Nanobody edits against the Sp100-rs HSR domain

The target was the HSR domain of mouse Component of Sp100-rs: GSPRMSTEQENTEMHLIECMLKHFKIQKVAISNAIRSTFPFLESLRDREFITGKMYEDLLDSCRSLVPVDKVIYRALEELEKKFDMTVLCKLFNEVNMEKYPDLNLLRRSFECGAK

The starting nanobody, numbered sequentially along its chain, was: EVQLVESGGGVVQPGGSLRLSCAASGFTISNYTMHWVRQAPGKGPEWVSSIIMFFNVPLYADSVKGRFTISRDNSKNTLYLQMNSLRPEDTALYYCARTSGGRIRVDLQEAVRGYSSQGTLVTVSS

Structure prediction before any mutation:
Amino acid sequence: GSPRMSTEQENTEMHLIECMLKHFKIQKVAISNAIRSTFPFLESLRDREFITGKMYEDLLDSCRSLVPVDKVIYRALEELEKKFDMTVLCKLFNEVNMEKYPDLNLLRRSFECGAK
Amino acid sequence: EVQLVESGGGVVQPGGSLRLSCAASGFTISNYTMHWVRQAPGKGPEWVSSIIMFFNVPLYADSVKGRFTISRDNSKNTLYLQMNSLRPEDTALYYCARTSGGRIRVDLQEAVRGYSSQGTLVTVSS
Repeated sequence: GSPRMSTEQENTEMHLIECMLKHFKIQKVAISNAIRSTFPFLESLRDREFITGKMYEDLLDSCRSLVPVDKVIYRALEELEKKFDMTVLCKLFNEVNMEKYPDLNLLRRSFECGAK
Repeated sequence: EVQLVESGGGVVQPGGSLRLSCAASGFTISNYTMHWVRQAPGKGPEWVSSIIMFFNVPLYADSVKGRFTISRDNSKNTLYLQMNSLRPEDTALYYCARTSGGRIRVDLQEAVRGYSSQGTLVTVSS
């Protein structure tokens, strides 16, 4: 029978993910500046198991200890980097986050340019 | 219920153009990577083009690059394929499909059995 996935499609996917990860690494500071409050970002990461419950509590404890929010968010982005695939970007740029954190709009567009 | 309805196919001469539409219902099209897959008579299904979820990033098979343009209109929840400079080898049933989760590749066999009608037929002949 015919292949379920094309080789051309597979190669294109690999290249896209590599480009997106490279861009994500470069943009982590900018992303953390755009996410100016922990709710709902950290809660949705925990709920979808992108971070553990333990890590979630450690991040909130950092906020209670007056660590600036952007540094707390950056730490969460480091964990997303370790598990990077397209679901990370889908989660980051979903409708809830785009509404809550409108500065993400320019960053989403930069990923479109970086993929070219 | 998830549905995809393809339309816009027809008979055209070589060098002609057609615009295919894929009307989606039961889901928000921008939340999924969307694809065009085609199946020529007597052949297996072939990936044509994709547009990546949440992004405006098109991907094309080499055989159609420069001639076809994938796009979507989120306000109409509709995917498009503009096909220019058509050739006889573009003759096929064209299907749209989606991929859920973080994957961006499409299962070609599932695409032609899909959520929708029987695709839209494009015939390119003199």

All structures and binding effects here were predicted by computation, and none was measured.

1. Ile104Lys with Arg105Gln was predicted to be strongly deleterious. Binder Ile104 had rested against target Glu13 and Leu16, while Arg105 formed salt bridges to target Glu10 and Glu13. The candidate could not be placed reliably, so lost packing and charge pairing were only plausible causes. The starting nanobody remained the parent sequence.

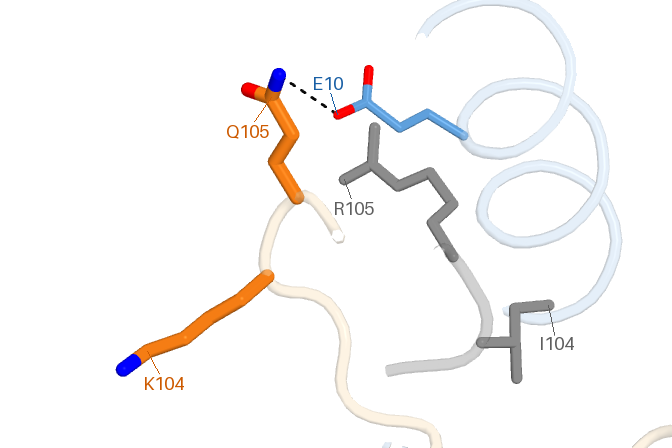
Ile104Lys and Arg105Gln near target Glu10, with the old binder overlaid on the new pose, old side chains gray, new ones orange and target residues blue. Dashes in these pictures mark polar contacts in a single prediction; some don't hold up in repeat predictions, and the text doesn't count them.

2. Gln109Glu was predicted to be neutral. The glutamine had only grazed target Ser2, Pro3 and Arg4, whereas the glutamate formed a salt bridge with Arg4. Binder Asp107 and Glu110 already paired with that arginine, so another acid may have added little. The edit was not kept.

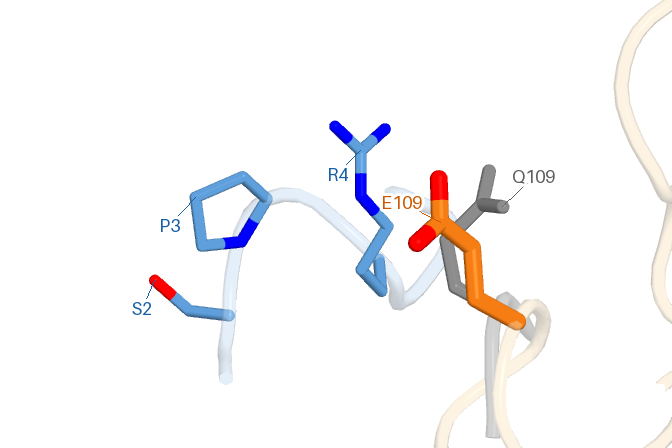
Gln109Glu beside target Ser2, Pro3 and Arg4.

3. Together, Val57Ile and Glu110Asp were predicted to be beneficial. The larger isoleucine touched target Glu112 and Ala115, as valine had, and the shorter acid preserved the salt bridge to target Arg4. Either might have fitted more snugly, but the unchanged partners did not explain the gain. Both edits entered the parent sequence.

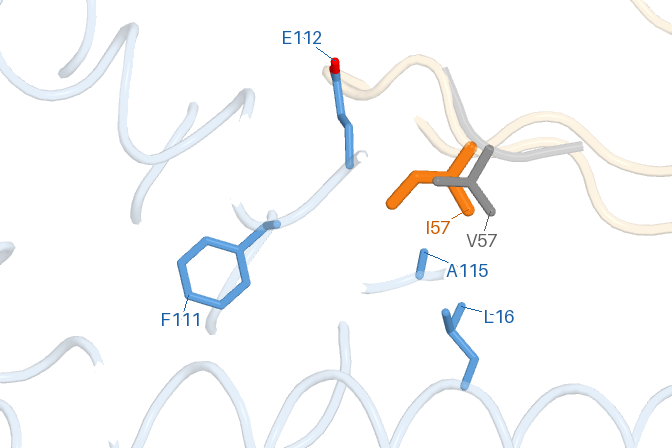
Val57Ile among target Leu16, Phe111, Glu112 and Ala115.

4. For Ile57His with Val106Tyr, the prediction was strongly deleterious. Binder Ile57 had lain against target Glu112 and Ala115, and the Val106 backbone had hydrogen-bonded to target Gln9. Rings may have been hard to accommodate in place of these branched side chains, but no dependable model of the complex emerged. Both edits were dropped.

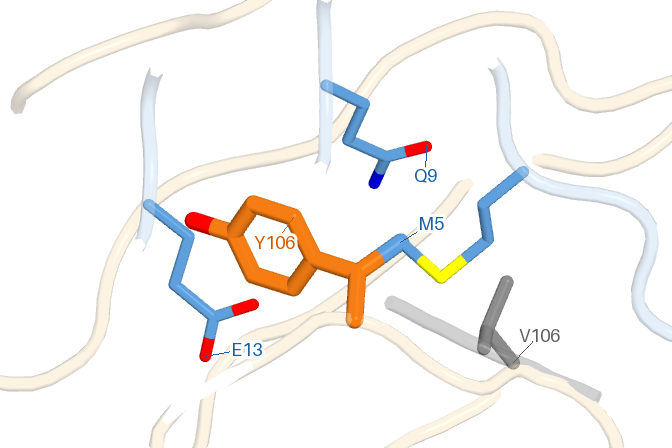
Val106Tyr near target Met5, Gln9 and Glu13, with the old binder overlaid on the new pose.

5. The candidate carrying Ile57Val and Arg113Glu was predicted to be deleterious. Valine still reached target Glu112 and Ala115. Replacing binder Arg113 removed a positive charge near target Arg4, but the glutamate found no lasting partner. These contacts left the decline unexplained, and the parent sequence stood.

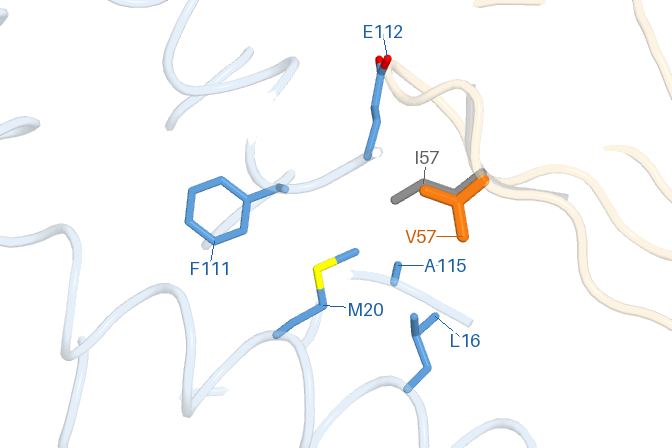
Ile57Val among target Leu16, Met20, Glu112 and Ala115.

6. Combining Arg105Ser with Arg113Trp was predicted to be deleterious. Serine hydrogen-bonded to target Glu13 but lacked arginine's salt bridge and its reach across target Met5, Gln9 and Glu10. Tryptophan made no stable contact, and binder Asp107 and Leu108 lost their salt bridge and backbone hydrogen bond, respectively, to target Arg4. Lost charge pairing probably contributed, and neither edit was kept.

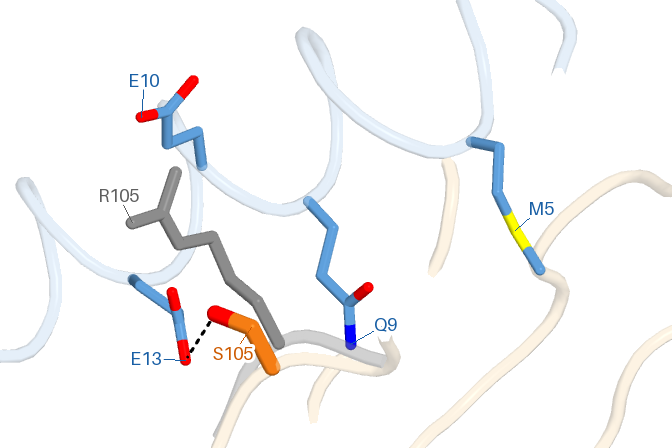
Arg105Ser beside target Met5, Gln9, Glu10 and Glu13.

7. Ile57Val with Ile104Val gave a deleterious prediction. Binder Val104 retained target Glu13 and Met86 and added Leu16, but Val57 only skimmed the surface, and neighbouring Asn56 lost its backbone hydrogen bond to target Glu112. Looser packing around position 57 was one possible cause, although the edits were not separated. The parent sequence was unchanged.

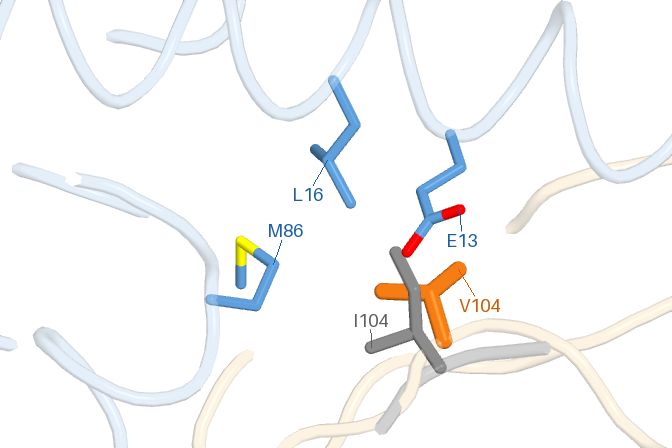
Ile104Val beside target Glu13, Leu16 and Met86.

8. Phe55Tyr and Asn56Lys were jointly predicted to be strongly deleterious. Binder Phe55 had nestled against target Leu89, Phe93, Arg108 and Glu112, while the Asn56 backbone bonded to that same glutamate. A hydroxyl could be costly to bury beside nonpolar residues, but the candidate's placement was too uncertain to show this. The pair was set aside.

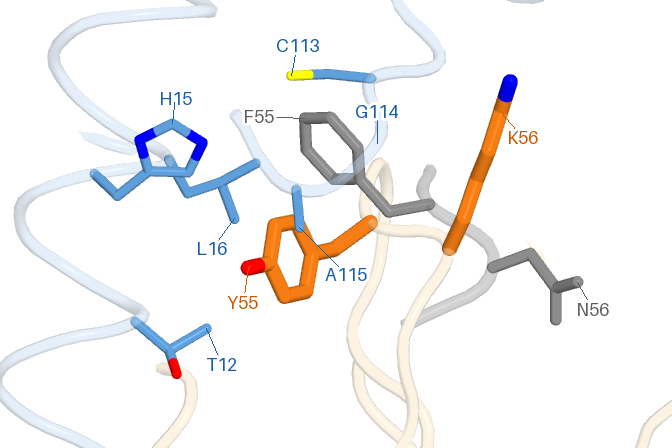
Phe55Tyr and Asn56Lys near target Thr12, His15, Leu16 and Ala115, with the old binder overlaid on the new pose.

9. Arg105His plus Asp107Glu was predicted to be deleterious. Histidine, shorter and mostly uncharged, touched only target Gln9 and lost the salt bridge to target Glu13. Binder Glu107 kept its negative charge yet no longer paired with target Arg4, suggesting that geometry mattered as well as charge. Neither edit was carried forward.

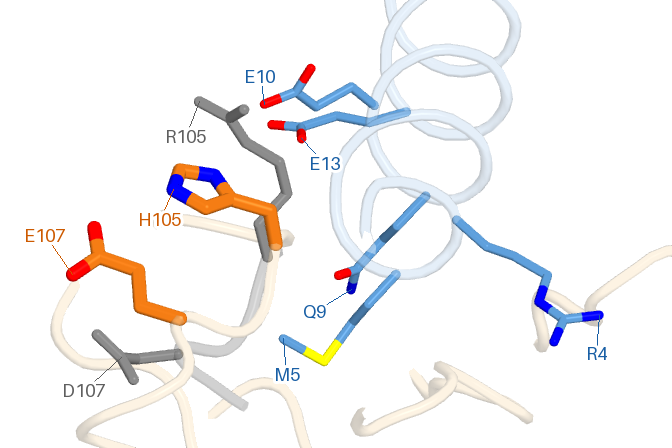
Arg105His and Asp107Glu near target Arg4, Met5, Gln9 and Glu13.

10. On its own, Asn56Lys was predicted to be beneficial. Lysine preserved the backbone hydrogen bond to target Glu112 and also lay against that residue, where a long, positive side chain plausibly suited the acid. This pointed to Phe55Tyr, alone or in combination, as the problem in candidate 8. Lys56 joined the parent sequence.

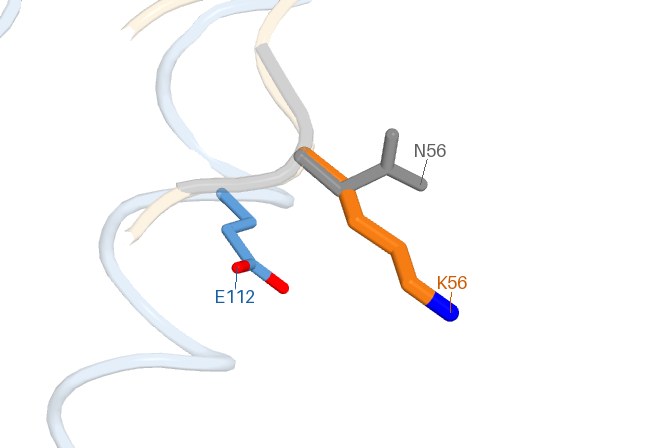
Asn56Lys beside target Glu112.

11. The predicted effect of Ile57Phe with Ile104Asn was strongly deleterious. Phenylalanine added contact with target Leu16, while asparagine exchanged packing against target Glu13 and Met86 for hydrogen bonds to Gln9 and Glu13. Binder Ile52 and Met53 also lost hold of target Leu16 and Cys90. New polar bonds apparently did not repay the disturbed nonpolar packing, and the candidate was discarded.

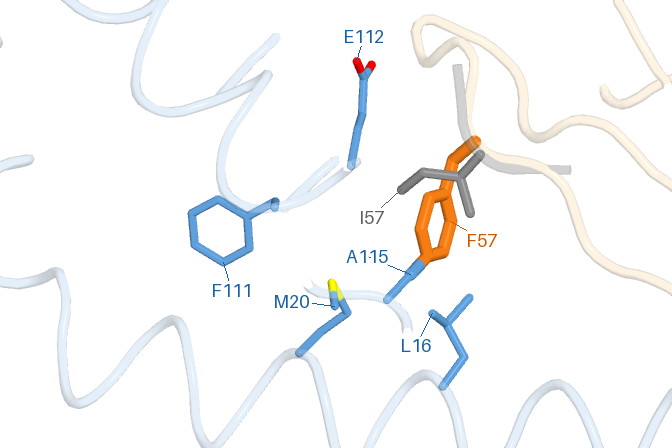
Ile57Phe among target Leu16, Met20, Glu112 and Ala115.

12. Phe55Asn with Gly102Gln was predicted to be strongly deleterious. Binder Phe55 had covered a patch including target Leu89, Cys90 and Phe93, while Gly102 sat at the fringe of target Met86, Thr87 and Cys90. Losing the ring or crowding the glycine site could each have hurt, but no trustworthy arrangement was found. The parent sequence stood.

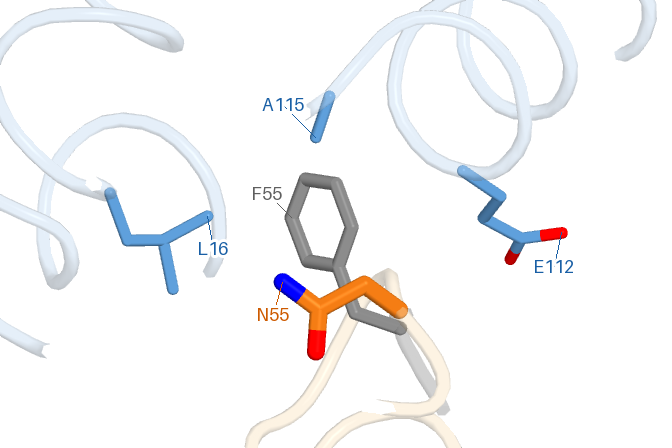
Phe55Asn near target Leu16, Glu112 and Ala115, with the old binder overlaid on the new pose.

13. Pairing Phe55Ile with Arg105Tyr was predicted to be strongly deleterious. The edits removed both the ring beside target Leu89 and Phe93 and the charge that paired with target Glu10 and Glu13. With both changed and the resulting complex uncertain, neither loss could be singled out. Both edits were rejected.

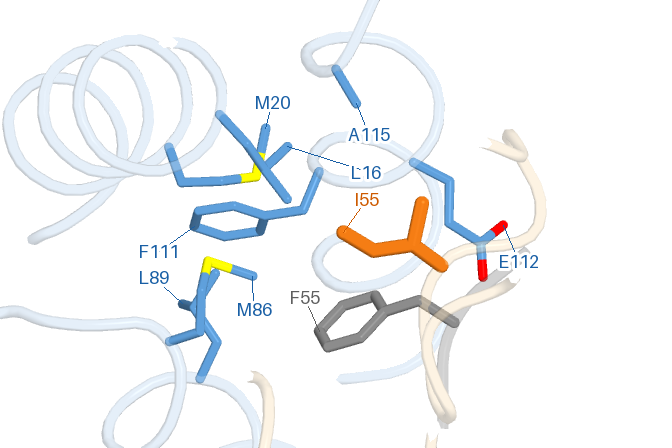
Phe55Ile among target Met20, Met86, Leu89 and Phe111.

14. Phe54Met with Lys56Asn was predicted to be slightly beneficial. Methionine kept contact with target Cys90 and the backbone hydrogen bond to target Arg108, and traded packing against Asn94 for Phe93 and Arg108. Binder Asn56 still touched target Glu112 but lacked the backbone bond. The flexible methionine may have settled better against the target helices, though it was never tested alone. This candidate became the parent sequence.

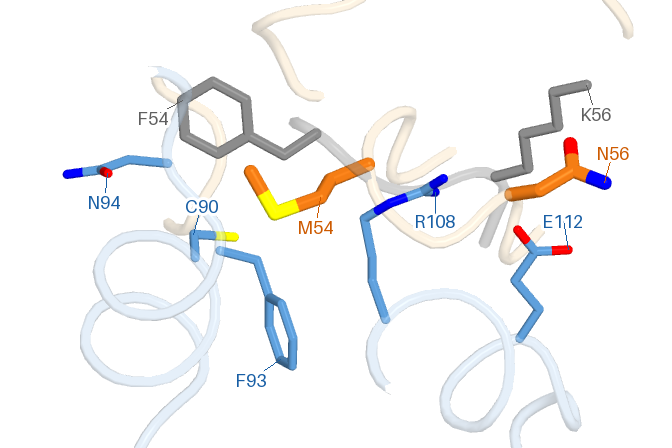
Phe54Met and Lys56Asn near target Cys90, Phe93, Arg108 and Glu112.

15. The single edit Phe55Trp was predicted to be deleterious. Tryptophan reached target Met20, Cys90 and Glu112 and hydrogen-bonded to the backbone of target Arg108, but lost Phe93. Binder Met54 also gave up its backbone bond to target Arg108, and binder Asn56 its contact with target Glu112. The larger ring seemed to unsettle its neighbours, and phenylalanine stayed.

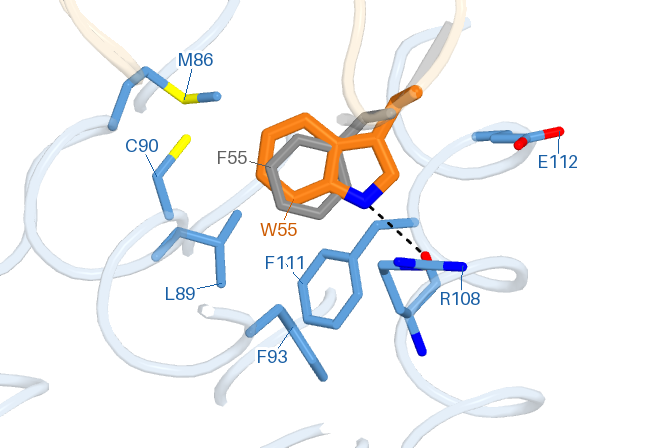
Phe55Trp among target Met86, Leu89, Phe93 and Arg108.

16. For Leu59Ile, the prediction was deleterious. Both isomers leaned on target Thr12, while more distant contacts shifted, including the loss of binder Ile104 packing against target Met86. Branching nearer the backbone may have nudged the binder, but the local contacts offered no clear explanation. Leucine was retained.

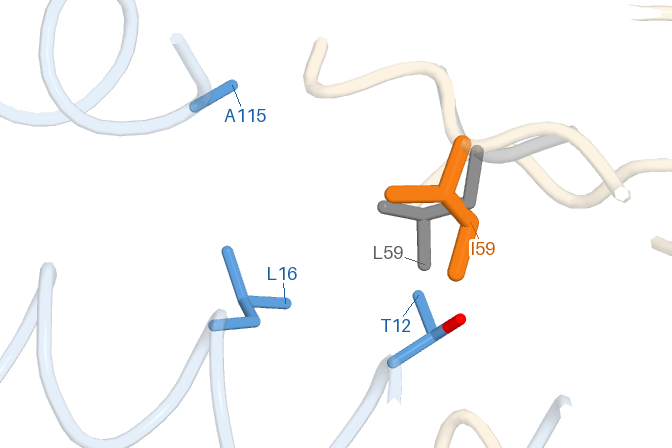
Leu59Ile near target Thr12, Leu16 and Ala115.

17. Ile57Val with Gly102Ser was predicted to be slightly beneficial. Position 57 exchanged target Leu16 and Met20 for Ala115. Where glycine had made scant contact, serine fitted against target Met86, Thr87 and Cys90 and hydrogen-bonded to Thr87. Since Ile57Val had appeared in deleterious candidates, the small hydroxyl side chain was a plausible contributor, though no candidate isolated it. Both edits were kept.

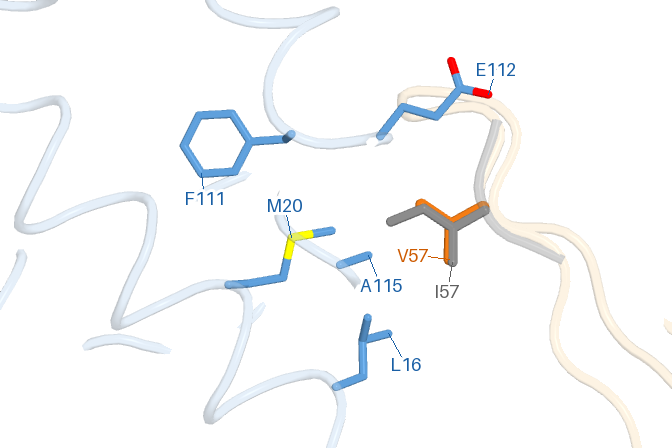
Ile57Val among target Leu16, Met20, Glu112 and Ala115.

Candidate 17 was the best overall, predicted to be strongly beneficial relative to the start, with the net edits Phe54Met, Gly102Ser and Glu110Asp: EVQLVESGGGVVQPGGSLRLSCAASGFTISNYTMHWVRQAPGKGPEWVSSIIMMFNVPLYADSVKGRFTISRDNSKNTLYLQMNSLRPEDTALYYCARTSGSRIRVDLQDAVRGYSSQGTLVTVSS

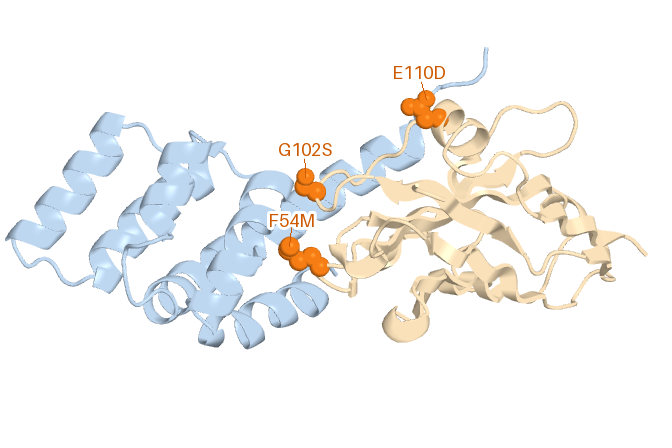
The final complex, with the target pale blue, the binder pale orange and side chains that differ from the start as orange spheres.

For this target, the predictions favored nonpolar packing on the helices combined with charge pairing near the amino terminus. Binder position 55 did best as phenylalanine, set among target Met20, Met86, Leu89, Phe93 and Phe111. Around it, the preferred binder had a flexible, nonpolar Met54, a small hydrogen-bonding Ser102 and a hydrophobic Ile104, while Trp47 and Leu59 covered target Thr12. Binder position 56 accepted asparagine or lysine, and position 57 valine or isoleucine.

In the charged region, the predictions favored binder Arg105 spanning target Glu10 and Glu13, and binder Asp107 and Asp110 pairing with target Arg4, supported by backbone hydrogen bonds from binder Val106 and Leu108. They disfavored tryptophan at 55 and isoleucine at 59. Evidence from combined edits also argued against other replacements of Phe55, loss of Arg105, polar residues at 104 and rings at 57 or 106. An added salt bridge or hydrogen bond did not ensure better predicted binding, especially when existing contacts were lost along the way.